# Nanobody recognition of a DUF4224 domain-containing protein

The target is a DUF4224 domain-containing protein from Xanthomonadales.

Target sequence: MSALLTPDDLQALTHKRQPAAQIRELRRMGLQPIVRADGTPAITWDAVNARMQGQAAKPRPQLNLRAFQKAG

Starting nanobody binder, numbered sequentially along the chain: EVQLVESGGGLVQPGGSLRLSCAASGYISSLPVVGWYRQAPGKGREFVAAILSTGSTDYADSVKGRFTISRDNSKNTVYLQMNSLRAEDTAVYYCAAWTRRYGKGAYWGQGTQVTVSS

Predicted complex (target, then binder):
């Protein structure tokens, strides 16, 4: 039951007004918008949230790198 | 370089409350999307809540009615108010944000531990 991002949400997320530009930016961000028959993009909160979760391998040292974080 | 810094985690009793903060530092001044995700030991990372710069919000079903995400644009900070905490909320909570300037999608903080234990 994931809601779609509104047109305002799409402008805020992509900083583009034109549908083709929005689609390009969404793909650059690693999202897979559905392109409607009229050429406009559709994307759900589920898709946005899942992309933010990422798929990166769990980094072994990040949770234990307090000293490196202090130096950096 | 963009850094996200989570704070506010800790040990709390069931039924208790915590407020997490996610502050952006470095040269990012606004965040179009900020979300909270959590990872319990031995499990995958799961969505908790997200907020857009428009103010639009979304929540995982498991936290609806108990957690509230909000943002303070003047401080470039996003909050997660966690009420009625349960043992299953125990996890490392990560803040994630998108910035159009980097073109890479989400950027993640280091995480803050939340432990709910009687």
């Amino acid at each position: 039951m994931s809601a779609l991002l509104t047109p305002d949400d799409l402008q805020a997320l992509t900083h583009k007004r034109q549908p083709a530009a929005q689609i390009r930016e969404l793909r650059r961000m690693g999202l897979q918008p559905i392109v409607r028959a009229d050429g406009t993009p559709a994307i759900t909160w589920d898709a946005v949230n899942a992309r933010m979760q990422g798929q990166a391998a769990k980094p072994r040292p990040q949770l234990n790198l307090r000293a490196f974080q202090k130096a950096g | 370089e963009v850094q996200l810094v989570e704070s506010g985690g800790g040990l709390v009793q069931p039924g208790g409350s915590l407020r997490l903060s996610c502050a952006a530092s470095g040269y990012i001044s606004s965040l179009p999307v900020v979300g909270w995700y959590r990872q319990a030991p031995g499990k995958g990372r799961e969505f908790v809540a997200a907020i857009l710069s428009t103010g639009s919000t979304d929540y995982a079903d498991s936290v609806k009615g108990r957690f509230t995400i909000s943002r303070d644009n003047s401080k470039n900070t996003v909050y997660l108010q966690m009420n009625s905490l349960r043992a299953e909320d125990t996890a490392v909570y990560y803040c994630a944000a998108w910035t159009r300037r980097y073109g890479k999608g989400a950027y993640w903080g280091q995480g803050t531990q939340v432990t709910v234990s009687s």

All structures and effects on binding described here are computed predictions, not laboratory measurements.

## The CDR3 loop and its neighbours

The first mutant carries K104G, which removes a CDR3 lysine that has no steady contact with the target. Its predicted engagement with the target remains about the same. The model cannot place this mutant with confidence, and the starting design stays as the current lead.

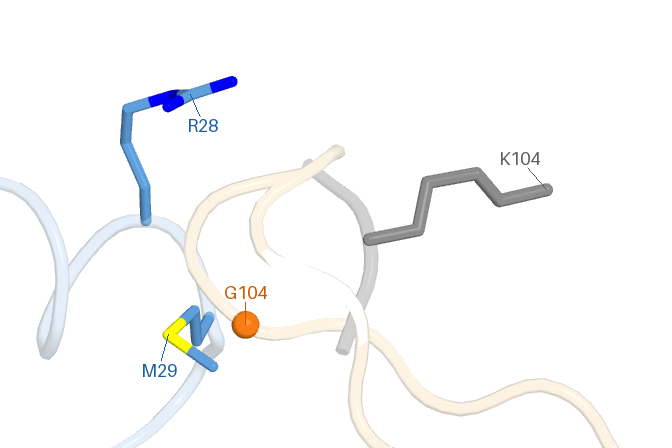
K104G near target R28 and M29, overlaid on the earlier pose, with the old residue gray, the new one orange and target residues blue. The close-ups each come from a single predicted structure, whose polar contacts are dashed; the discussion ignores those that don't recur across predictions.

S53K+A97L+G103S enlarges three binder residues that only graze target A12, M52 and R28, respectively. The combination appears detrimental to predicted binding and is dropped. No reliable pose emerges; crowding is plausible, but cannot be traced to one mutation.

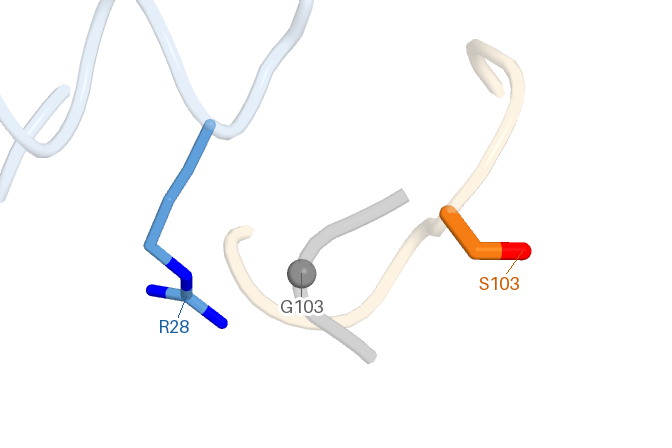
G103S beside target R28, overlaid on the earlier pose.

D58N+W98F+G105S spans CDR2 and CDR3. Binder D58 rests on target W45 and hydrogen-bonds to target N49, close to the like charge of target D46. Binder W98 covers target M29, L31, V48, R51 and M52, while binder G105 has no steady partner. The net result is improved predicted binding, and this mutant becomes the current lead.

Binder N58 still meets target W45, F98 retains target M29, R51 and M52, and S105 brushes target Q55. Binder V33 gains target V48 and binder R100 gains target M29, although the hydrogen bond to target N49 disappears, as does one from the binder's R45 backbone to target Q53. Relief of charge repulsion and a better-fitting ring may both contribute.

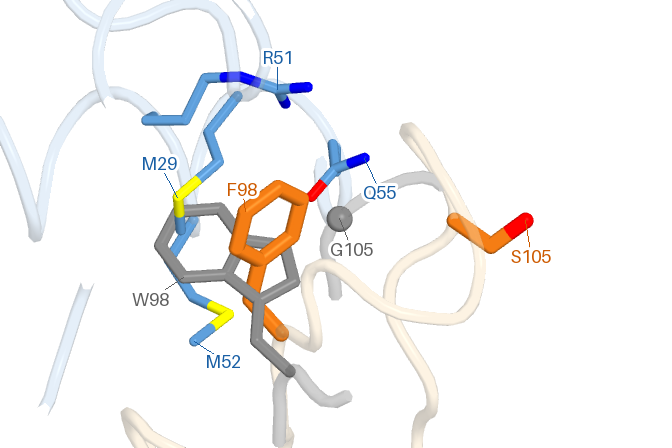
W98F+G105S with target M29, R51, M52 and Q55, the old binder overlaid on the new pose.

In S53V+R100Y+A106F, the outgoing serine grazes target A12, the arginine lies against target M29 and the alanine meets target Q55. Modelled binding after these mutations is worse than that of the current lead, which is kept. Without a dependable pose, it is unclear whether the added bulk or the lost charge is responsible.

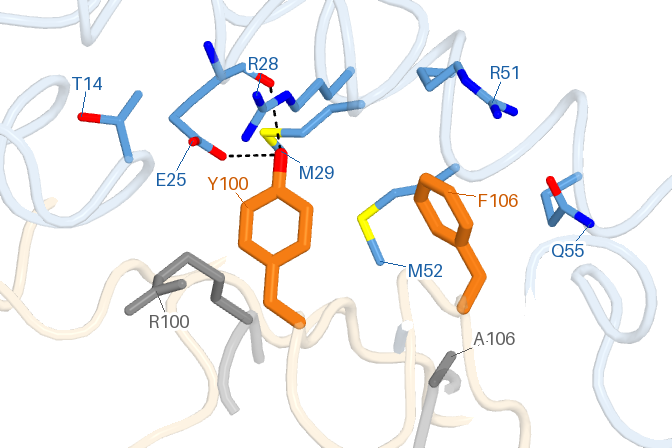
R100Y+A106F among target T14, E25, R28, M29, R51, M52 and Q55.

## Nonpolar contacts of CDR1 and CDR2

L52E puts an acid in place of the CDR2 leucine that sits against target L5, D9 and W45. In the prediction it looks like a far worse binder than the current lead, and it is discarded. Its pose is uncertain, but a carboxylate here would probably be partly buried by nonpolar groups and repelled by target D9.

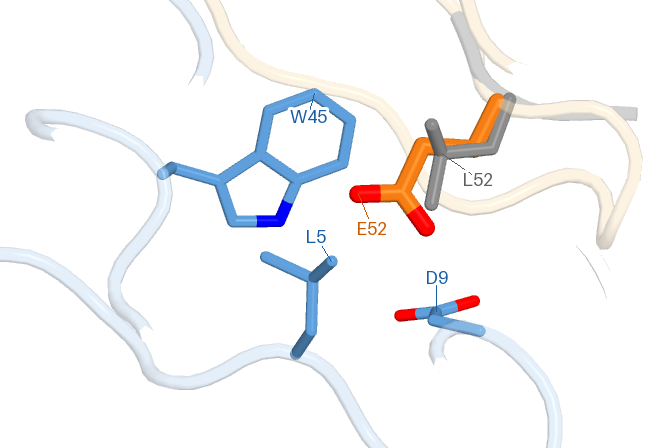
L52E with target L5, D9 and W45, overlaid on the earlier pose.

P32Y replaces a CDR1 proline that leans on target L13. Introducing it decreases predicted affinity, so the lead is unchanged. The model settles on no clear arrangement, perhaps because tyrosine is too large for this site.

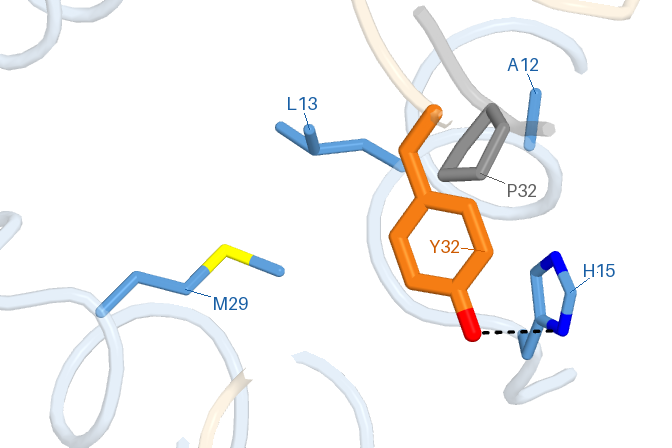
P32Y near target A12, L13, H15 and M29.

V33E+L52I+R100S alters all three loops. Binder V33 contacts target V48 and M52, binder L52 contacts target L5, D9 and W45, and binder R100 contacts target M29. Predicted engagement fades sharply, and the mutant is set aside. There is no trustworthy pose to inspect. A glutamate facing nonpolar side chains is a reasonable suspect, though it is not tested alone.

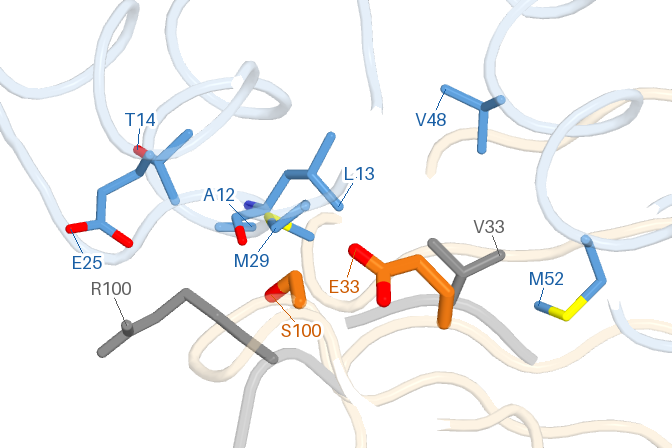
V33E+R100S near target A12, L13, M29, V48 and M52, overlaid on the earlier pose.

## The CDR3 turn and target R51

R101D+K104G removes two positive charges from CDR3 and adds a negative one. Binder R101 has no steady contact, while the K104 backbone hydrogen-bonds to target Q55. The pair appears beneficial to predicted binding and is carried forward.

The pose shifts. The binder's G104 backbone now bonds to target R51, binder Y37 bonds to target N49, and binder R100 reaches target T14; binder D101 still has no steady partner. A more flexible, less positive loop may sit more easily beside the target's arginines. K104G alone was neutral in the starting design, so the gain may depend on R101D or on the mutations adopted since.

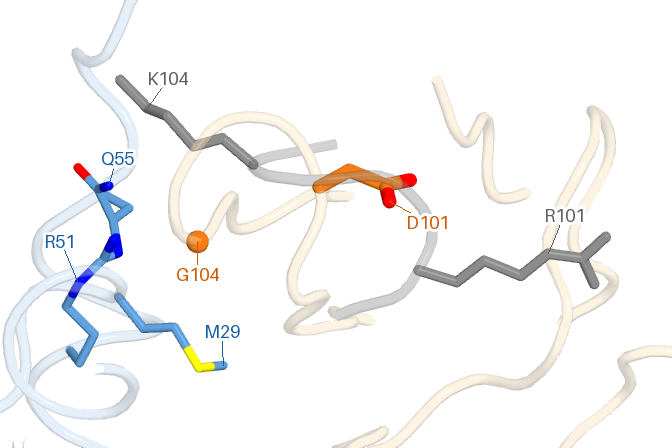
R101D+K104G with target M29, R51 and Q55.

G103M adds a long side chain where glycine skims target R28, M29, G30 and R51. The net result is poorer predicted binding, and glycine stays. Methionine makes only the same glancing contacts. Backbone hydrogen bonds form to target M29 and Q53, but the bonds from binder T54 to target D9 and from binder G104 to target R51 vanish. The bulk seems to disturb the interface without finding a pocket.

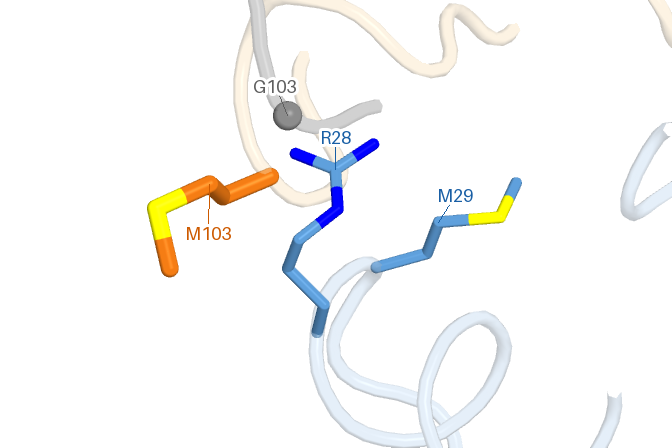
G103M beside target R28 and M29.

A50L+G104M enlarges the binder alanine that touches target W45 and the glycine whose backbone bonds to target R51. Computed binding is worse than that of the current lead, and neither mutation is kept. Binder L50 still meets target W45, but M104 merely brushes target Q55 and gives up the bond to target R51. Binder Y37 and T54 also lose their hydrogen bonds, suggesting that one or both larger residues push polar partners out of alignment.

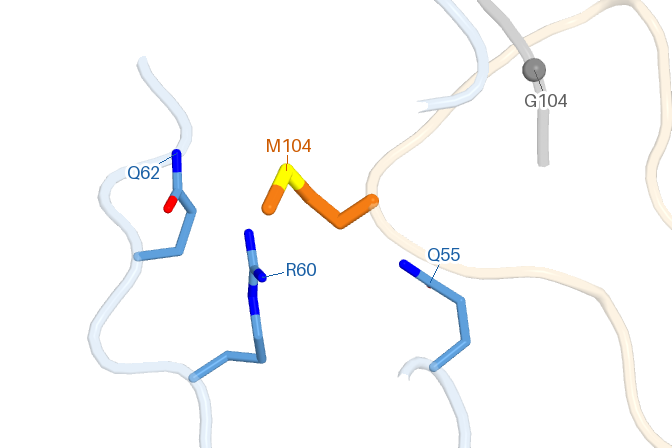
G104M near target Q55, R60 and Q62, the old binder overlaid on the new pose.

## The target helix from D8 to L13

L52V shortens the binder leucine lying against target L5, D9 and W45. In the model it looks like a better binder than the current lead, which it replaces. Valine keeps target D9 and W45 and lets go of target L5. The contacts alone do not explain the gain, although a compact nonpolar residue may fit with less strain.

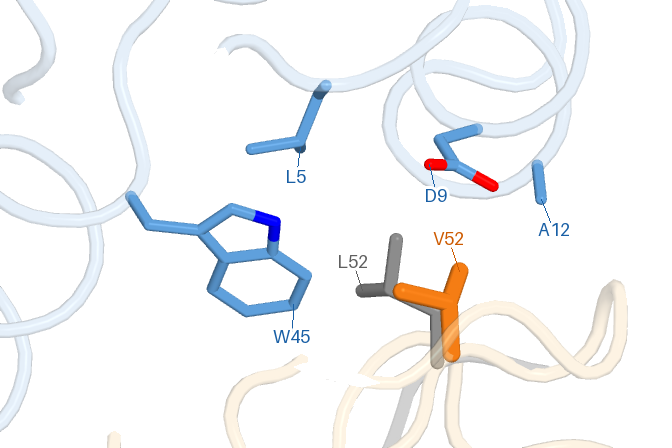
L52V with target L5, D9, A12 and W45.

P32V revisits the CDR1 proline on target L13. Introducing it increases predicted affinity, and it joins the lead. Valine touches both target A12 and L13, while binder R100 loses its contacts with target T14 and R28, and binder G103 loses a backbone bond to target R51. Broader nonpolar contact with the helix, without the bulk of tyrosine, probably outweighs these losses.

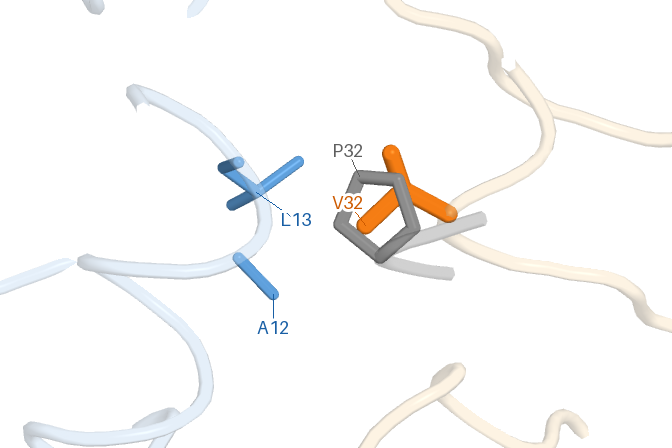
P32V against target A12 and L13.

## The base of CDR3 and the polar edge of CDR2

Y107R replaces a CDR3 tyrosine that has no lasting target contact. Predicted engagement fades, so tyrosine is retained. Arginine finds no steady partner either, and the contacts leave the decline unexplained.

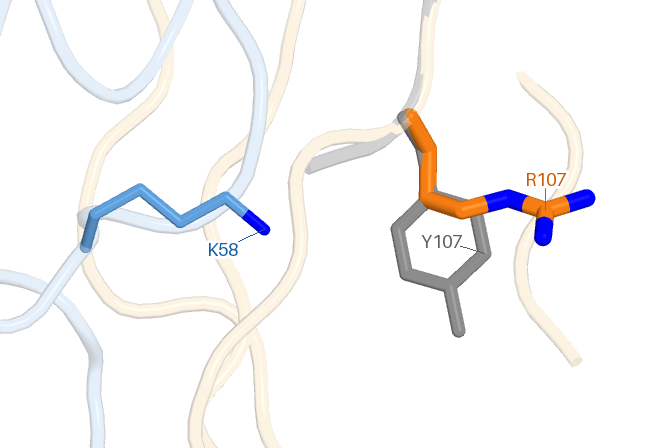
Y107R with target K58.

S56Y+F98G+G104Y changes three contacting residues. Binder S56 hydrogen-bonds to target D9, binder F98 now spans target L13, M29, L31, R51 and M52, and the binder's G104 backbone bonds to target R51. The combination appears severely detrimental to predicted binding and is rejected. No convincing pose is found. Removing the central ring would be expected to leave a cavity, though either new tyrosine could add to the damage.

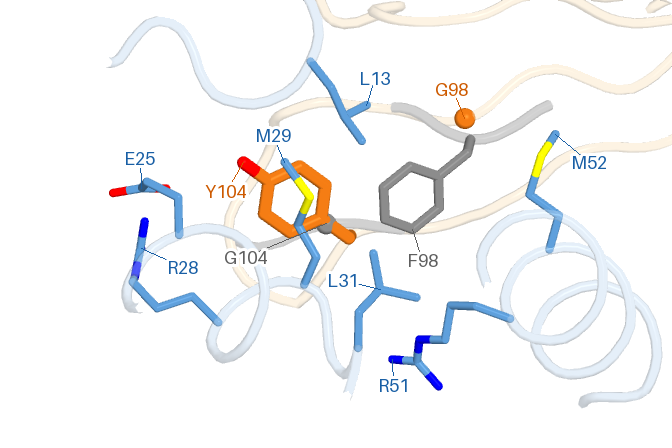
F98G+G104Y among target L13, E25, R28, M29, L31, R51 and M52.

V32S+Y107H exchanges the binder valine on target A12 and L13, along with the binder tyrosine that lacks a steady partner. The net result is much poorer predicted binding, and the lead stands. Binder S32 hydrogen-bonds to the backbone of target A12 and still touches target L13, while H107 makes no steady contact. Binder R100 trades target L13 for T14, and binder W108 loses its hold on target M52. A hydroxyl may be a poor substitute for valine's nonpolar surface, but the Y107R result cautions against blaming serine alone.

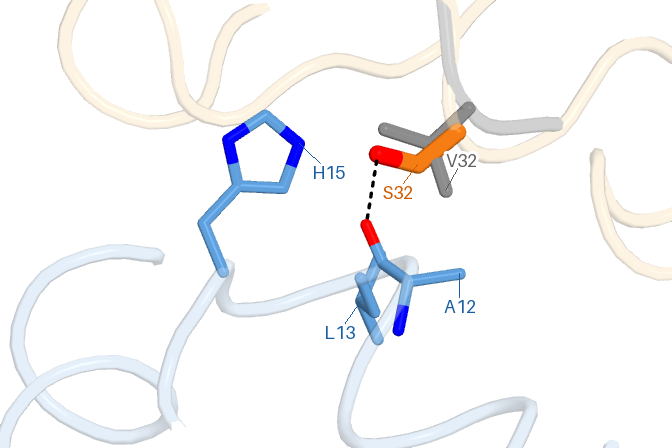
V32S beside target A12, L13 and H15.

T54L replaces a CDR2 threonine that rests on target D8 and hydrogen-bonds to target D9. Modelled binding is far worse than that of the current lead, so threonine stays. Leucine gives up both contacts and meets target A12 instead. Binder V32, V33 and F98 lose target A12, W45 and L13, respectively, although binder G103 regains its backbone bond to target R51. The small hydroxyl-bearing residue probably both satisfies the target's carboxylate and lets neighbouring loops seat closely.

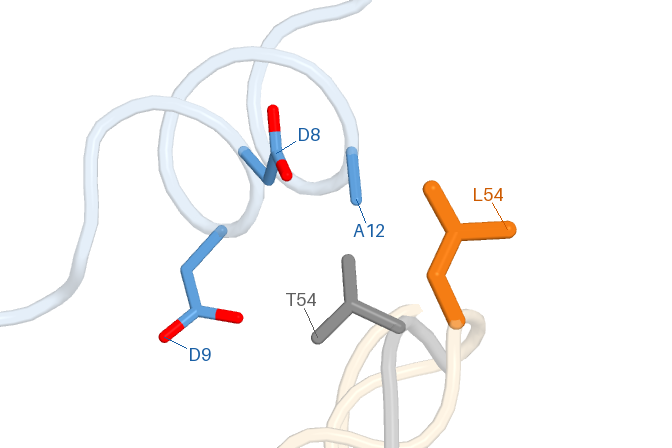
T54L with target D8, D9 and A12.

Y107K again puts a positive charge in place of the binder tyrosine with no steady contact. By prediction it looks like a worse binder than the current lead and is not adopted. Lysine gains no partner, and binder R100 loses target M29. Since every replacement of this tyrosine accompanies a decline, it may support the shape of CDR3; added positive charge could also be unwelcome.

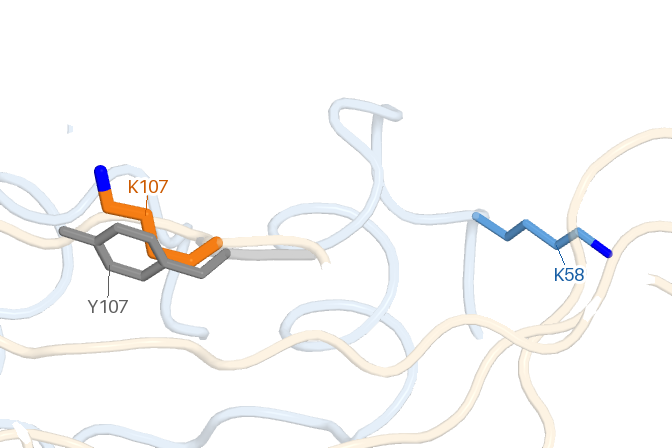
Y107K with target K58.

S105P places proline at a CDR3 position that lightly touches target R51. Introducing it greatly decreases predicted affinity, and serine is kept. Proline makes the same light contact, but the pose shifts. Binder V33 moves from target W45 to V48 and M52, and binder A96 also gains target M52, while binder V32 and F98 lose target A12 and L13, respectively. A constrained backbone may reshape the loop and draw the binder away from that helix.

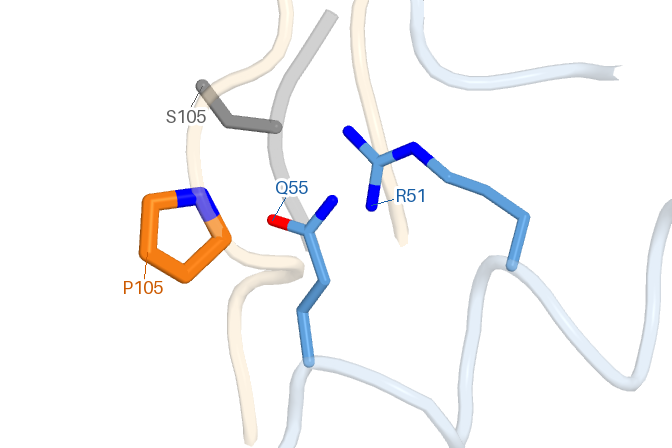
S105P near target R51 and Q55.

N58D restores the original aspartate where the binder's asparagine rests on target W45. Predicted engagement weakens, so asparagine remains. Aspartate keeps that contact, while binder V33 slips from target W45 to V48. This reversal supports a contribution from D58N to the earlier gain. Repulsion from target D46 is a possible cause, though that close approach is seen in the starting design and is not established here.

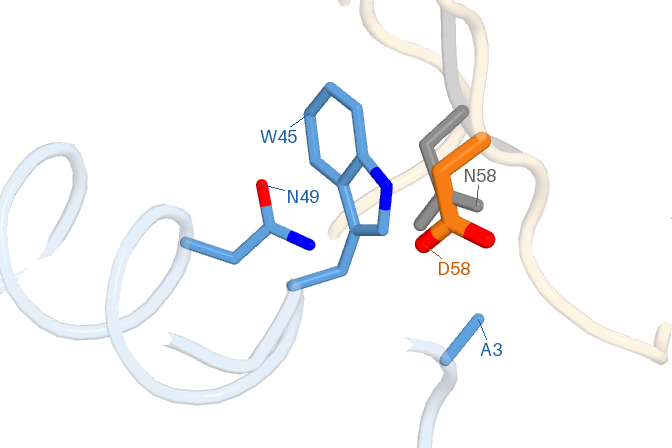
N58D with target A3, W45 and N49.

## The assembled interface

The best design carries P32V+L52V+D58N+W98F+R101D+K104G+G105S. It is predicted to bind far better than the starting nanobody, and its interface is modelled with confidence.

Final sequence: EVQLVESGGGLVQPGGSLRLSCAASGYISSLVVVGWYRQAPGKGREFVAAIVSTGSTNYADSVKGRFTISRDNSKNTVYLQMNSLRAEDTAVYYCAAFTRDYGGSAYWGQGTQVTVSS

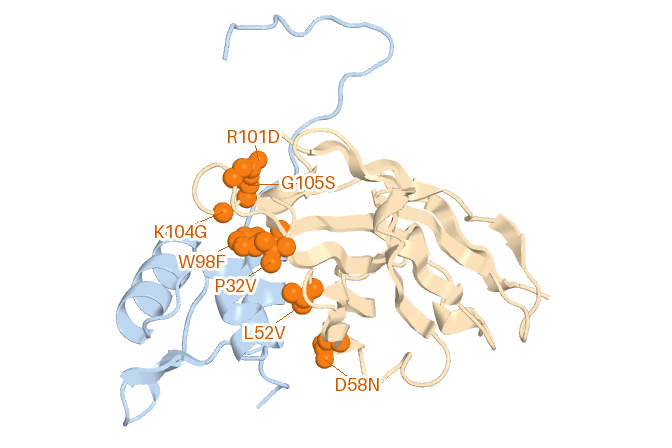
The final complex, with the target pale blue, the binder pale orange and side chains that differ from the start as orange spheres.

The predictions favor a nonpolar centre built from modestly sized residues. The ring of binder F98 covers target L13, M29, L31, R51 and M52, although its contribution is never isolated. Valine is the preferred residue among those tried at binder position 32, against target A12 and L13, and at binder position 52, against target D9 and W45. Binder V33, A50 and N58 also gather around target W45, with a neutral amide favored over an acid at position 58.

Around this centre, the predictions favor small hydrogen-bond donors, binder T54 and S56, facing target D9. In CDR3 they favor glycines at 103 and 104, the latter bonding through its backbone to target R51, along with serine at 105 and tyrosine at 107. Binder R100 lies across target L13, H15 and M29, and the unmutated framework residues Y37, F47 and W108 together cover target N49, M52 and Q53.

The single mutations argue against an acid at binder position 52 or 58, a large ring at 32, leucine at 54, a long side chain at 103, proline at 105 and a positive charge at 107. The combined mutants add less certain warnings against a polar residue at 32, a charge at 33, bulk at 50, 56 or 104, and loss of the ring at 98.